# Side-chain preferences of a nanobody modelled against an ImmA/IrrE metallo-endopeptidase

A surface that mixes charged and nonpolar groups poses a problem of placement: a binder must cover the nonpolar patches while leaving the neighbouring charges either paired or solvated. The site considered here, on an ImmA/IrrE family metallo-endopeptidase (possibly a single domain of it), presented such a mixture across its helices and adjoining loops. All structures were computed, and every statement about binding came from prediction rather than measurement.

Target sequence: MRIPEKVKVLYKEYRISEQVNLHDEKGELFGQIHYLPQEIVLNADAAEEQKKATLVHEIVHALDEMYNIGLKEKQVEKLGTALYMLQKDNPGLFSE

Starting nanobody: DVQLVESGGGLVNPGGSLRLSCAASGRTFSLATMGWFRQAPGKEREFVVAIAGNGGTKDAVSLEGRFTISRDNAKNTVYLQINSLRPEDTAVYYCASVPFAGSRIATDEEDFDYWGQGTLVTVSS

Backbone model:
């Protein structure tokens, strides 16, 4: 999997960017999604595999938002990890 | 699957130091977030410290830096260095693992997928 510049989730497009020293009041972040401005920010200081896994995690949040699924944060974490590993183990699963 | 085995527990005097080890098996150890939790008698299991695959760490603020985590990816082993031991540090110490963190380093018990059996640390009073 590669990290694209943007991802489209249903009819909304989320811009993907990287930021050094990504933090909030609770400490270091690996990633963050902002629904209103439609952006996903990844921690530039993280290892490449961690950034990819975090991107899938934030995409699960976007899917949850757009499809009104009602996922809890723990479910997003588990599903995001599972989906990342699934695509890593099955290259081309989502391609033609 | 991942298996985690803790070792290094025992009886120690107040003010002493102890190093616990956690031997891990399974795929992706070098990328996993590894954590230490502890459970004192009659209390809930609590977070101590974690280390992400990139080496980033997060510790419980209440423990004031007395607990230091490190990892040796060549040996698939994570360590907990405990300094300035106090009677209240008496607990069963558990190693835990999760393949990747989501938006931040995992610190909650429910975030970790794999757990060891625990090793007892007793600090004499």
């Amino acid at each position: 999997m590669r990290i694209p510049e943007k991802v489209k989730v249903l009819y909304k497009e989320y811009r993907i960017s990287e930021q050094v020293n990504l933090h909030d009041e609770k400490g270091e972040l690996f990633g963050q999604i902002h629904y209103l401005p439609q952006e996903i920010v990844l921690n530039a200081d993280a290892a490449e595999e961690q950034k990819k896994a975090t991107l899938v995690h934030e995409i699960v949040h976007a899917l949850d938002e757009m499809y009104n699924i009602g996922l809890k944060e723990k479910q997003v974490e588990k599903l995001g990890t599972a989906l990342y590993m699934l695509q890593k183990d099955n290259p081309g699963l989502f391609s033609e | 699957d991942v298996q985690l085995v803790e070792s290094g527990g025992g009886l120690v005097n107040p003010g002493g130091s102890l190093r616990l080890s956690c031997a891990a098996s399974g795929r992706t150890f070098s990328l996993a977030t590894m954590g230490w939790f502890r459970q004192a008698p009659g209390k809930e299991r609590e977070f101590v410290v974690a280390i992400a695959g990139n080496g980033g760490t997060k510790d419980a603020v209440s423990l004031e830096g007395r607990f230091t985590i490190s990892r040796d990816n060549a040996k698939n082993t994570v360590y907990l260095q405990i300094n300035s031991l106090r009677p209240e540090d008496t607990a069963v110490y558990y190693c835990a693992s999760v393949p990747f963190a989501g938006s931040r380093i995992a610190t909650d018990e429910e975030d970790f997928d794999y757990w060891g059996q625990g090793t007892l640390v007793t600090v004499s009073s």

Residues were numbered sequentially along each chain, with no antibody scheme. In the starting model, the nanobody's CDR1 lay against target Met85 and Glu49, CDR2 reached target Lys26 and Phe30, and CDR3 spanned from target Asp24 to Lys78. Each trial applied swaps to the running best, initially this design, and was compared with it.

## CDR3 and the CDR1 flank

Trial 1, R27K/R104V/F112E, was predicted to bind far worse. Binder Arg27 had formed a salt bridge with target Asp89, and Arg104 another with target Asp24, while Phe112 had no stable partner. The variant could not be placed reliably on the target, and no single swap could be blamed.

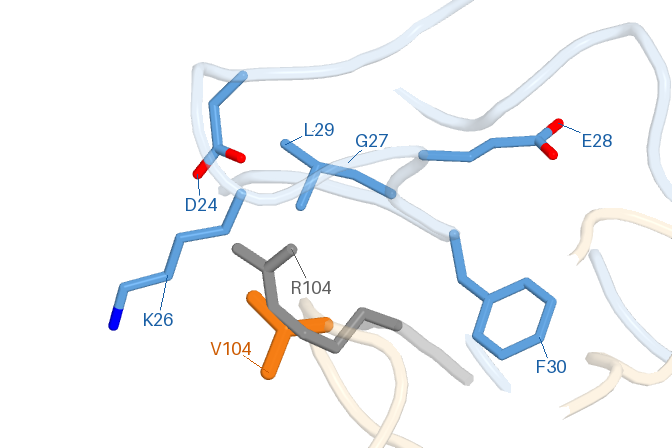
R104V near target Asp24, Lys26 and Leu29, with the old side chain gray, the new one orange and target residues blue. The close-ups each come from a single predicted structure, whose polar contacts are dashed; only those that persist from model to model count as bonds in the text.

In trial 2, T28D/G102E/S103G sharply diminished predicted binding. Binder Thr28 had rested on target Met85, Gly102 had grazed target His57 and Glu77, and Ser103 had shared a backbone hydrogen bond with target Phe30. Acids beside a methionine and a glutamate may have been unfavorable, but the resulting model was too uncertain to tell.

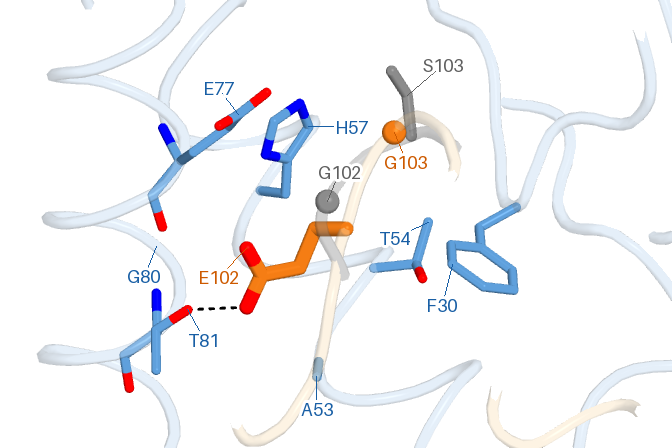
G102E/S103G near target Phe30, His57 and Glu77.

With V98N in trial 3, predicted affinity rose greatly. The binder's valine had made no lasting target contact, whereas the asparagine amide hydrogen-bonded to target Glu77. Binder Phe100 also gained contact with target Lys78, and Ser103 a hydrogen bond to target His57, suggesting that the whole loop sat better. This variant became the running best.

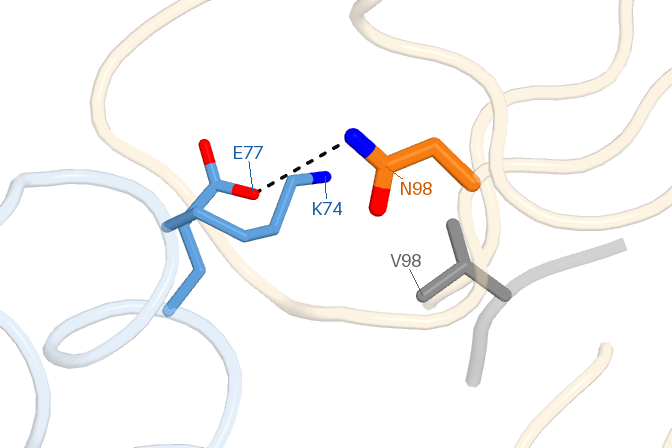
V98N beside target Lys74 and Glu77.

Trial 4, P99T/G102Y/R104Y, came out far behind in the prediction. It replaced binder Pro99, which skimmed target Thr81, and put aromatic rings in place of Gly102 and the salt-bridging Arg104. No dependable binding geometry emerged, so the three effects remained entangled.

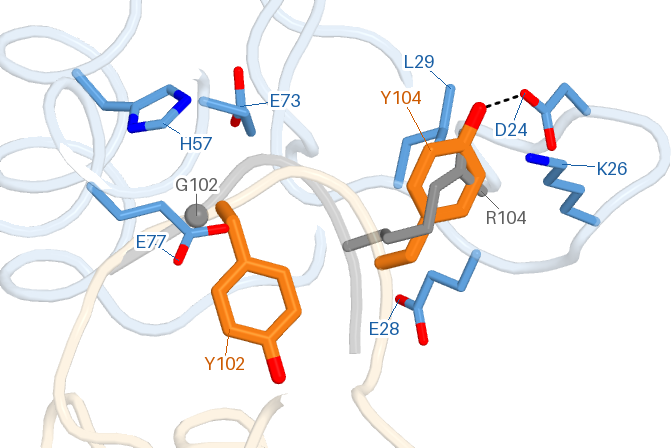
G102Y/R104Y near target Asp24, Lys26, His57 and Glu77.

F100I, in trial 5, was predicted to be severely damaging. The binder's phenylalanine had lain across target Glu77, Lys78 and Thr81; with isoleucine, the model found no convincing placement. Hydrophobicity alone evidently did not suffice, perhaps because a broad ring covered the carbon portions of these side chains better.

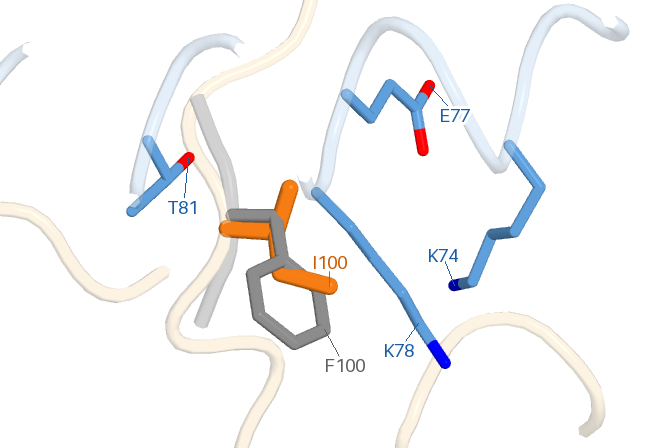
F100I facing target Glu77, Lys78 and Thr81.

## Around target Phe30

Predicted affinity fell with G53K in trial 6. In CDR2, the glycine had only brushed target Gln50, and the lysine added just a glancing contact with target Ala47. Binder Leu31 meanwhile lost its contact with target Tyr84, so the long side chain may have shifted the neighbouring loop.

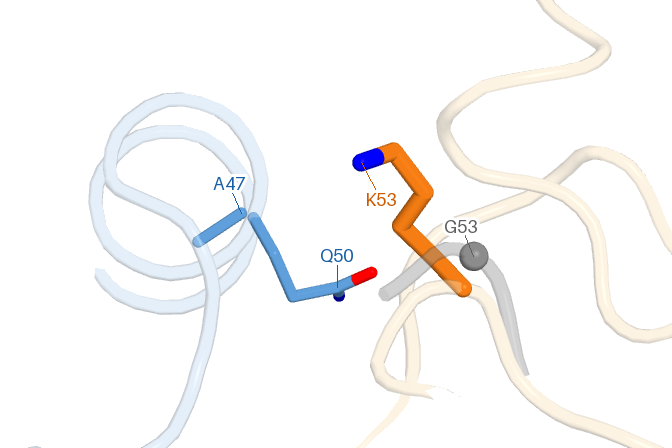
G53K near target Ala47 and Gln50.

Trial 7, G102F, was predicted to bind much worse. Where the binder's glycine had lightly touched target Phe30, Thr54, His57 and Glu77, the ring pressed against Glu77. Hydrogen bonds from binder Asn98 to target Glu77 and from Ser103 to target Glu58 disappeared. Together with the glutamate and tyrosine variants, this suggested that the position had little room for a large side chain.

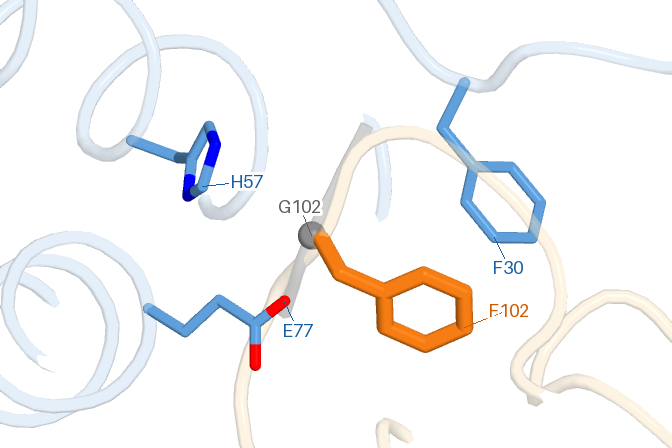
G102F among target Phe30, His57 and Glu77.

G53W came out behind in the prediction for trial 8. Unlike the glycine, the tryptophan made substantial contact with target Phe30, Ala46 and Gln50, yet binder Leu31 again parted from target Tyr84. Lysine and tryptophan having shared this loss, bulk or the removal of glycine's backbone freedom seemed the likely cause.

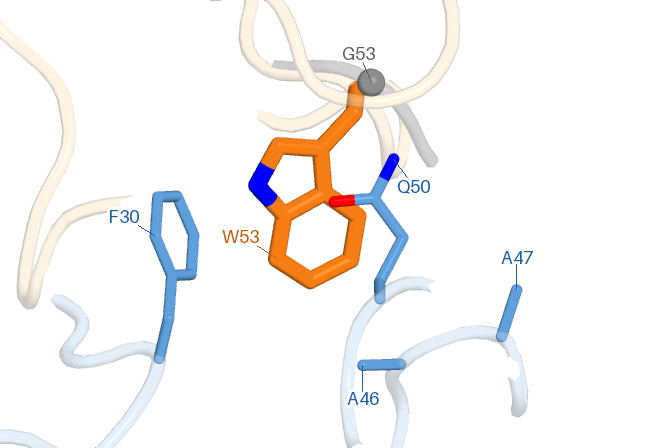
G53W beside target Phe30, Ala46 and Gln50.

In trial 9, R104Y alone diminished predicted binding. The tyrosine preserved contact with target Lys26 and Leu29 and lay against Asp24, but exchanged the salt bridge to that aspartate for a hydrogen bond. New contacts from binder Asn54 to target Glu28 and Phe30 did not compensate, implying that the positive charge mattered.

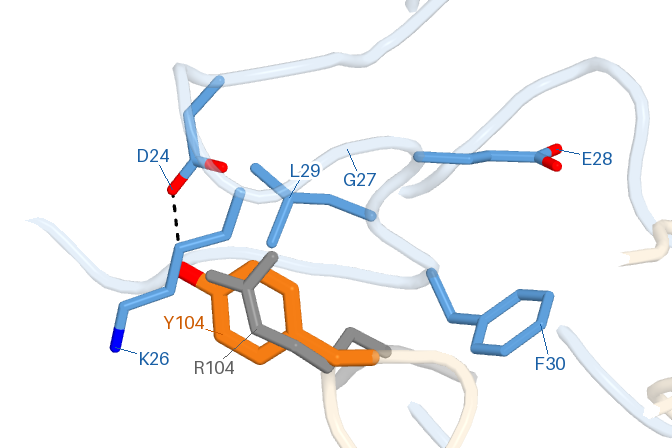
R104Y beside target Asp24, Lys26 and Leu29.

## The helices near target Ala53 and Glu77

Trial 10, A101V, was predicted to boost binding. Like the alanine, the binder's valine touched target Ala53 and hydrogen-bonded through its backbone to target His57 and Thr81, but it also reached target Thr54. The added methyl groups probably filled spare space, although binder Asn98 lost its bond to target Glu77. The swap was carried forward.

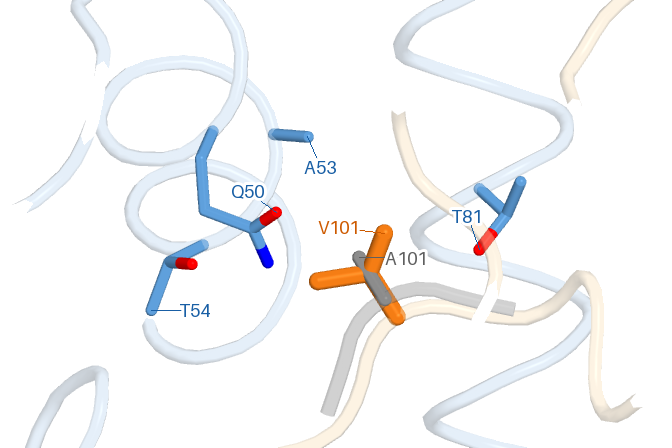
A101V near target Ala53, Thr54 and Thr81.

Predicted affinity dropped with F100N in trial 11. The asparagine stayed against target Glu77 and Lys78 but lacked the ring's contact with Thr81. Binder Ile105 gained target Phe30, while Leu31 lost target Gln50. As with isoleucine, a smaller side chain apparently covered this helix less well.

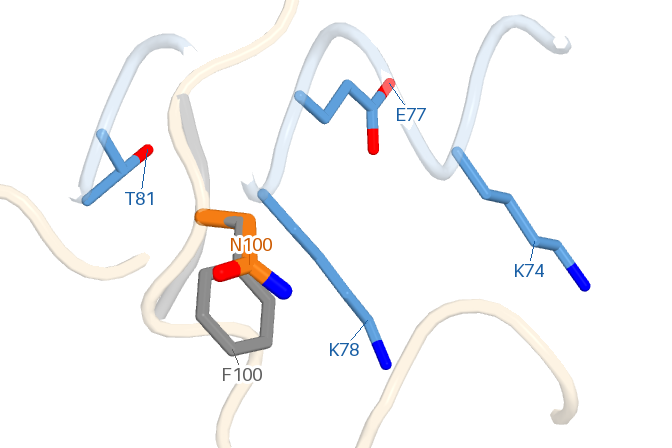
F100N facing target Glu77, Lys78 and Thr81.

N54D, in trial 12, was predicted to be advantageous and entered the running best. The binder's asparagine had rested against target Phe30 and Ala46, whereas the aspartate only skirted these and Ala47 and Gln50. Binder Ile105 gained contact with target Phe30, but Leu31 lost target Gln50 and Val101 lost target Thr54. These contacts did not explain the gain.

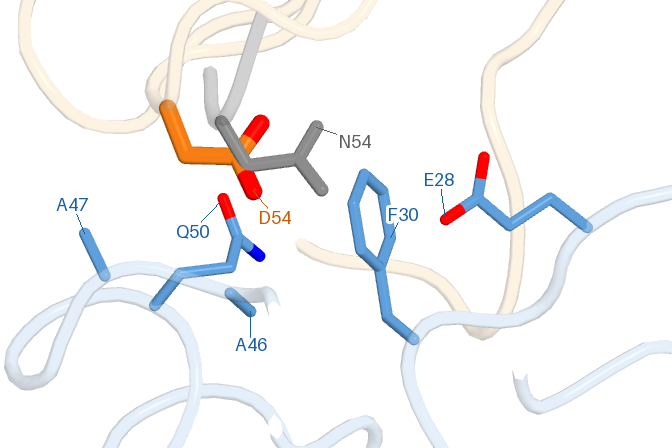
N54D near target Phe30, Ala46, Ala47 and Gln50.

Trial 13, N98D/V101A/D108E, lowered predicted affinity steeply. Binder Asn98, by then hydrogen-bonded to target Lys74, became an aspartate that formed a salt bridge with it but sat close to the like-charged target Glu77. Ala101 kept the valine's contacts, position 108 remained without a partner, and binder Asp113 gained a salt bridge to target Lys78. Repulsion from Glu77 was a plausible contributor, though the swaps were not separated here.

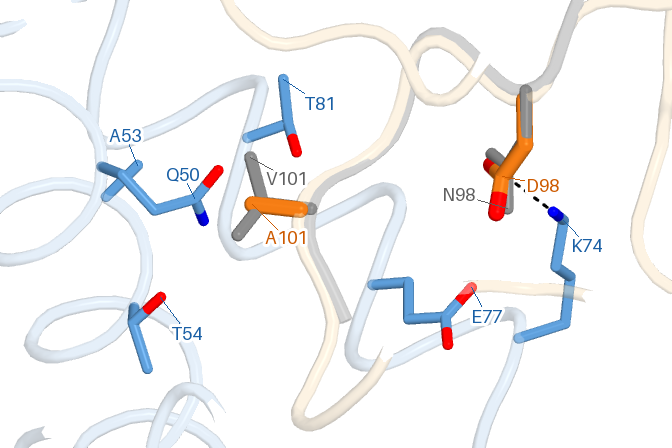
N98D/V101A near target Ala53, Lys74, Glu77 and Thr81.

## CDR1 and CDR3 around target Thr81 and Met85

S30R was predicted to be tolerated in trial 14, leaving binding about the same. The binder's serine had lacked a consistent partner; the arginine formed a salt bridge with target Glu49 but approached target Lys88, and binder Phe100 gained contact with target Lys74. Attraction and repulsion may have cancelled, and the running best was unchanged.

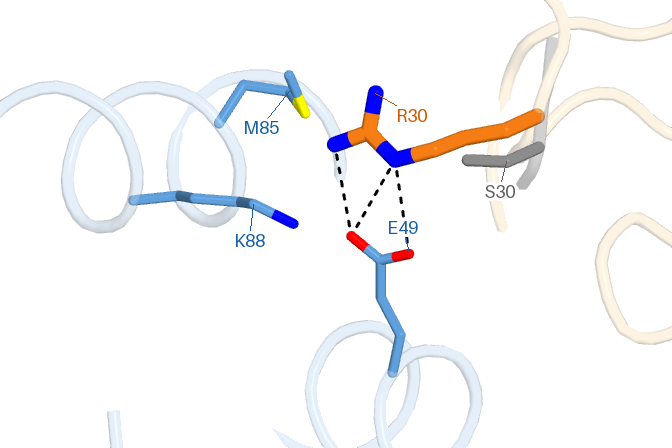
S30R near target Glu49, Met85 and Lys88.

In trial 15, P99L was predicted to bind far worse. Proline and leucine both made only marginal contact with target Thr81, but binder Asn98 lost its hydrogen bond to target Lys74, and Arg104 its contact with target Lys26. The proline therefore probably served by holding CDR3 in shape.

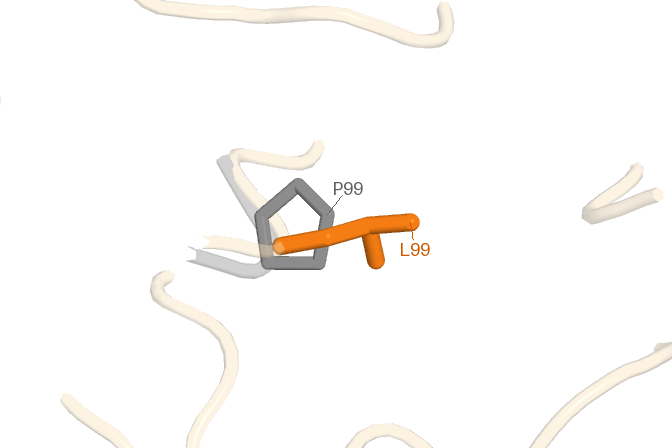
P99L, with no target residue close enough to be drawn.

Trial 16, T28L/S30R/D111E, came out ahead in the prediction and became the running best. Binder Leu28 extended the threonine's contact with target Met85 to Thr81, and Arg30 again lay between target Glu49 and Lys88. Binder Glu111 kept the aspartate's backbone hydrogen bond to target Lys74, while nearing target Glu77. Elsewhere, binder Asp54 settled against target Ala47 and hydrogen-bonded to its backbone, and Asn98 released target Lys74. Since S30R alone had been neutral, the other swaps or the combination presumably supplied the gain.

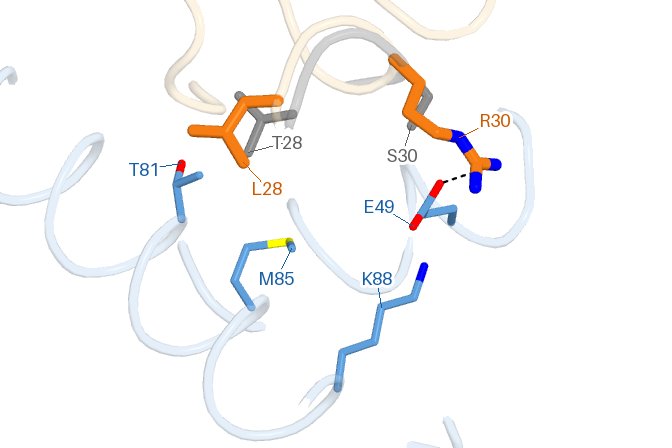
T28L/S30R near target Glu49, Thr81, Met85 and Lys88.

With V101A in trial 17, predicted affinity fell. The alanine retained the contact with target Ala53 and the backbone bonds to His57 and Thr81. Binder Leu31 gained target Ala53 and Asn98 regained target Glu77, but Asp54 lost its hold on target Ala47 and Gln50. Valine was thus preferred in both directions, possibly through a subtle effect on how the loops were seated.

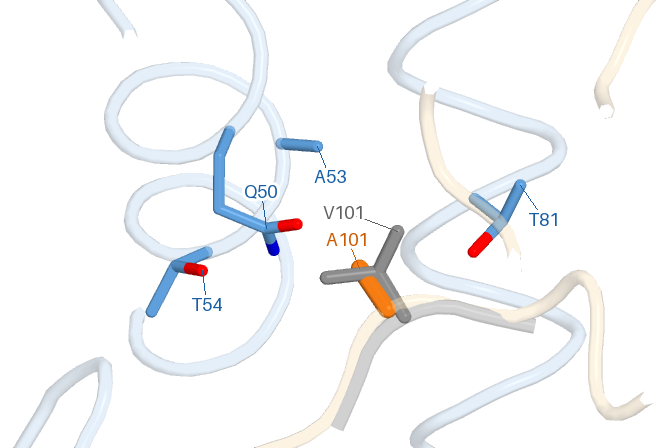
V101A near target Gln50, Ala53, Thr54 and Thr81.

## The interface as a whole

The best design overall came from trial 16 and carried T28L/S30R/N54D/V98N/A101V/D111E. Its interface was modelled with confidence, and it was predicted to bind far better than the start.

Final nanobody: DVQLVESGGGLVNPGGSLRLSCAASGRLFRLATMGWFRQAPGKEREFVVAIAGDGGTKDAVSLEGRFTISRDNAKNTVYLQINSLRPEDTAVYYCASNPFVGSRIATDEEEFDYWGQGTLVTVSS

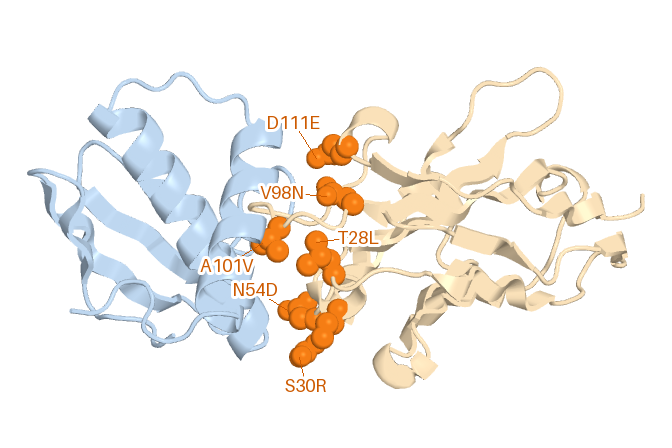
The final complex, with the target pale blue, the binder pale orange and side chains that differ from the start as orange spheres.

The predictions favored an interface centred on CDR3. They preferred a neutral amide at binder position 98, near target Lys74 and Glu77, although its hydrogen bonds came and went. They also favored proline at 99, an aromatic ring at 100 across target Glu77, Lys78 and Thr81, valine at 101 against target Ala53, and glycine at 102. Binder Ser103 bonded to target Phe30, His57 and Glu58, arginine at 104 paired with target Asp24, and Ile105 covered target Phe30.

On the flanks, the predictions favored glycine at binder position 53 and aspartate at 54. The best model also placed binder Arg27 against target Asp89, Leu28 on target Thr81 and Met85, and Leu31 by target Tyr84, though none was tested alone. The predictions disfavored bulk at 53 or 102, smaller side chains at 100 or 101, loss of the proline or of the charge at 104, and possibly an acid at 98. A new salt bridge beside a like charge brought no dependable predicted gain.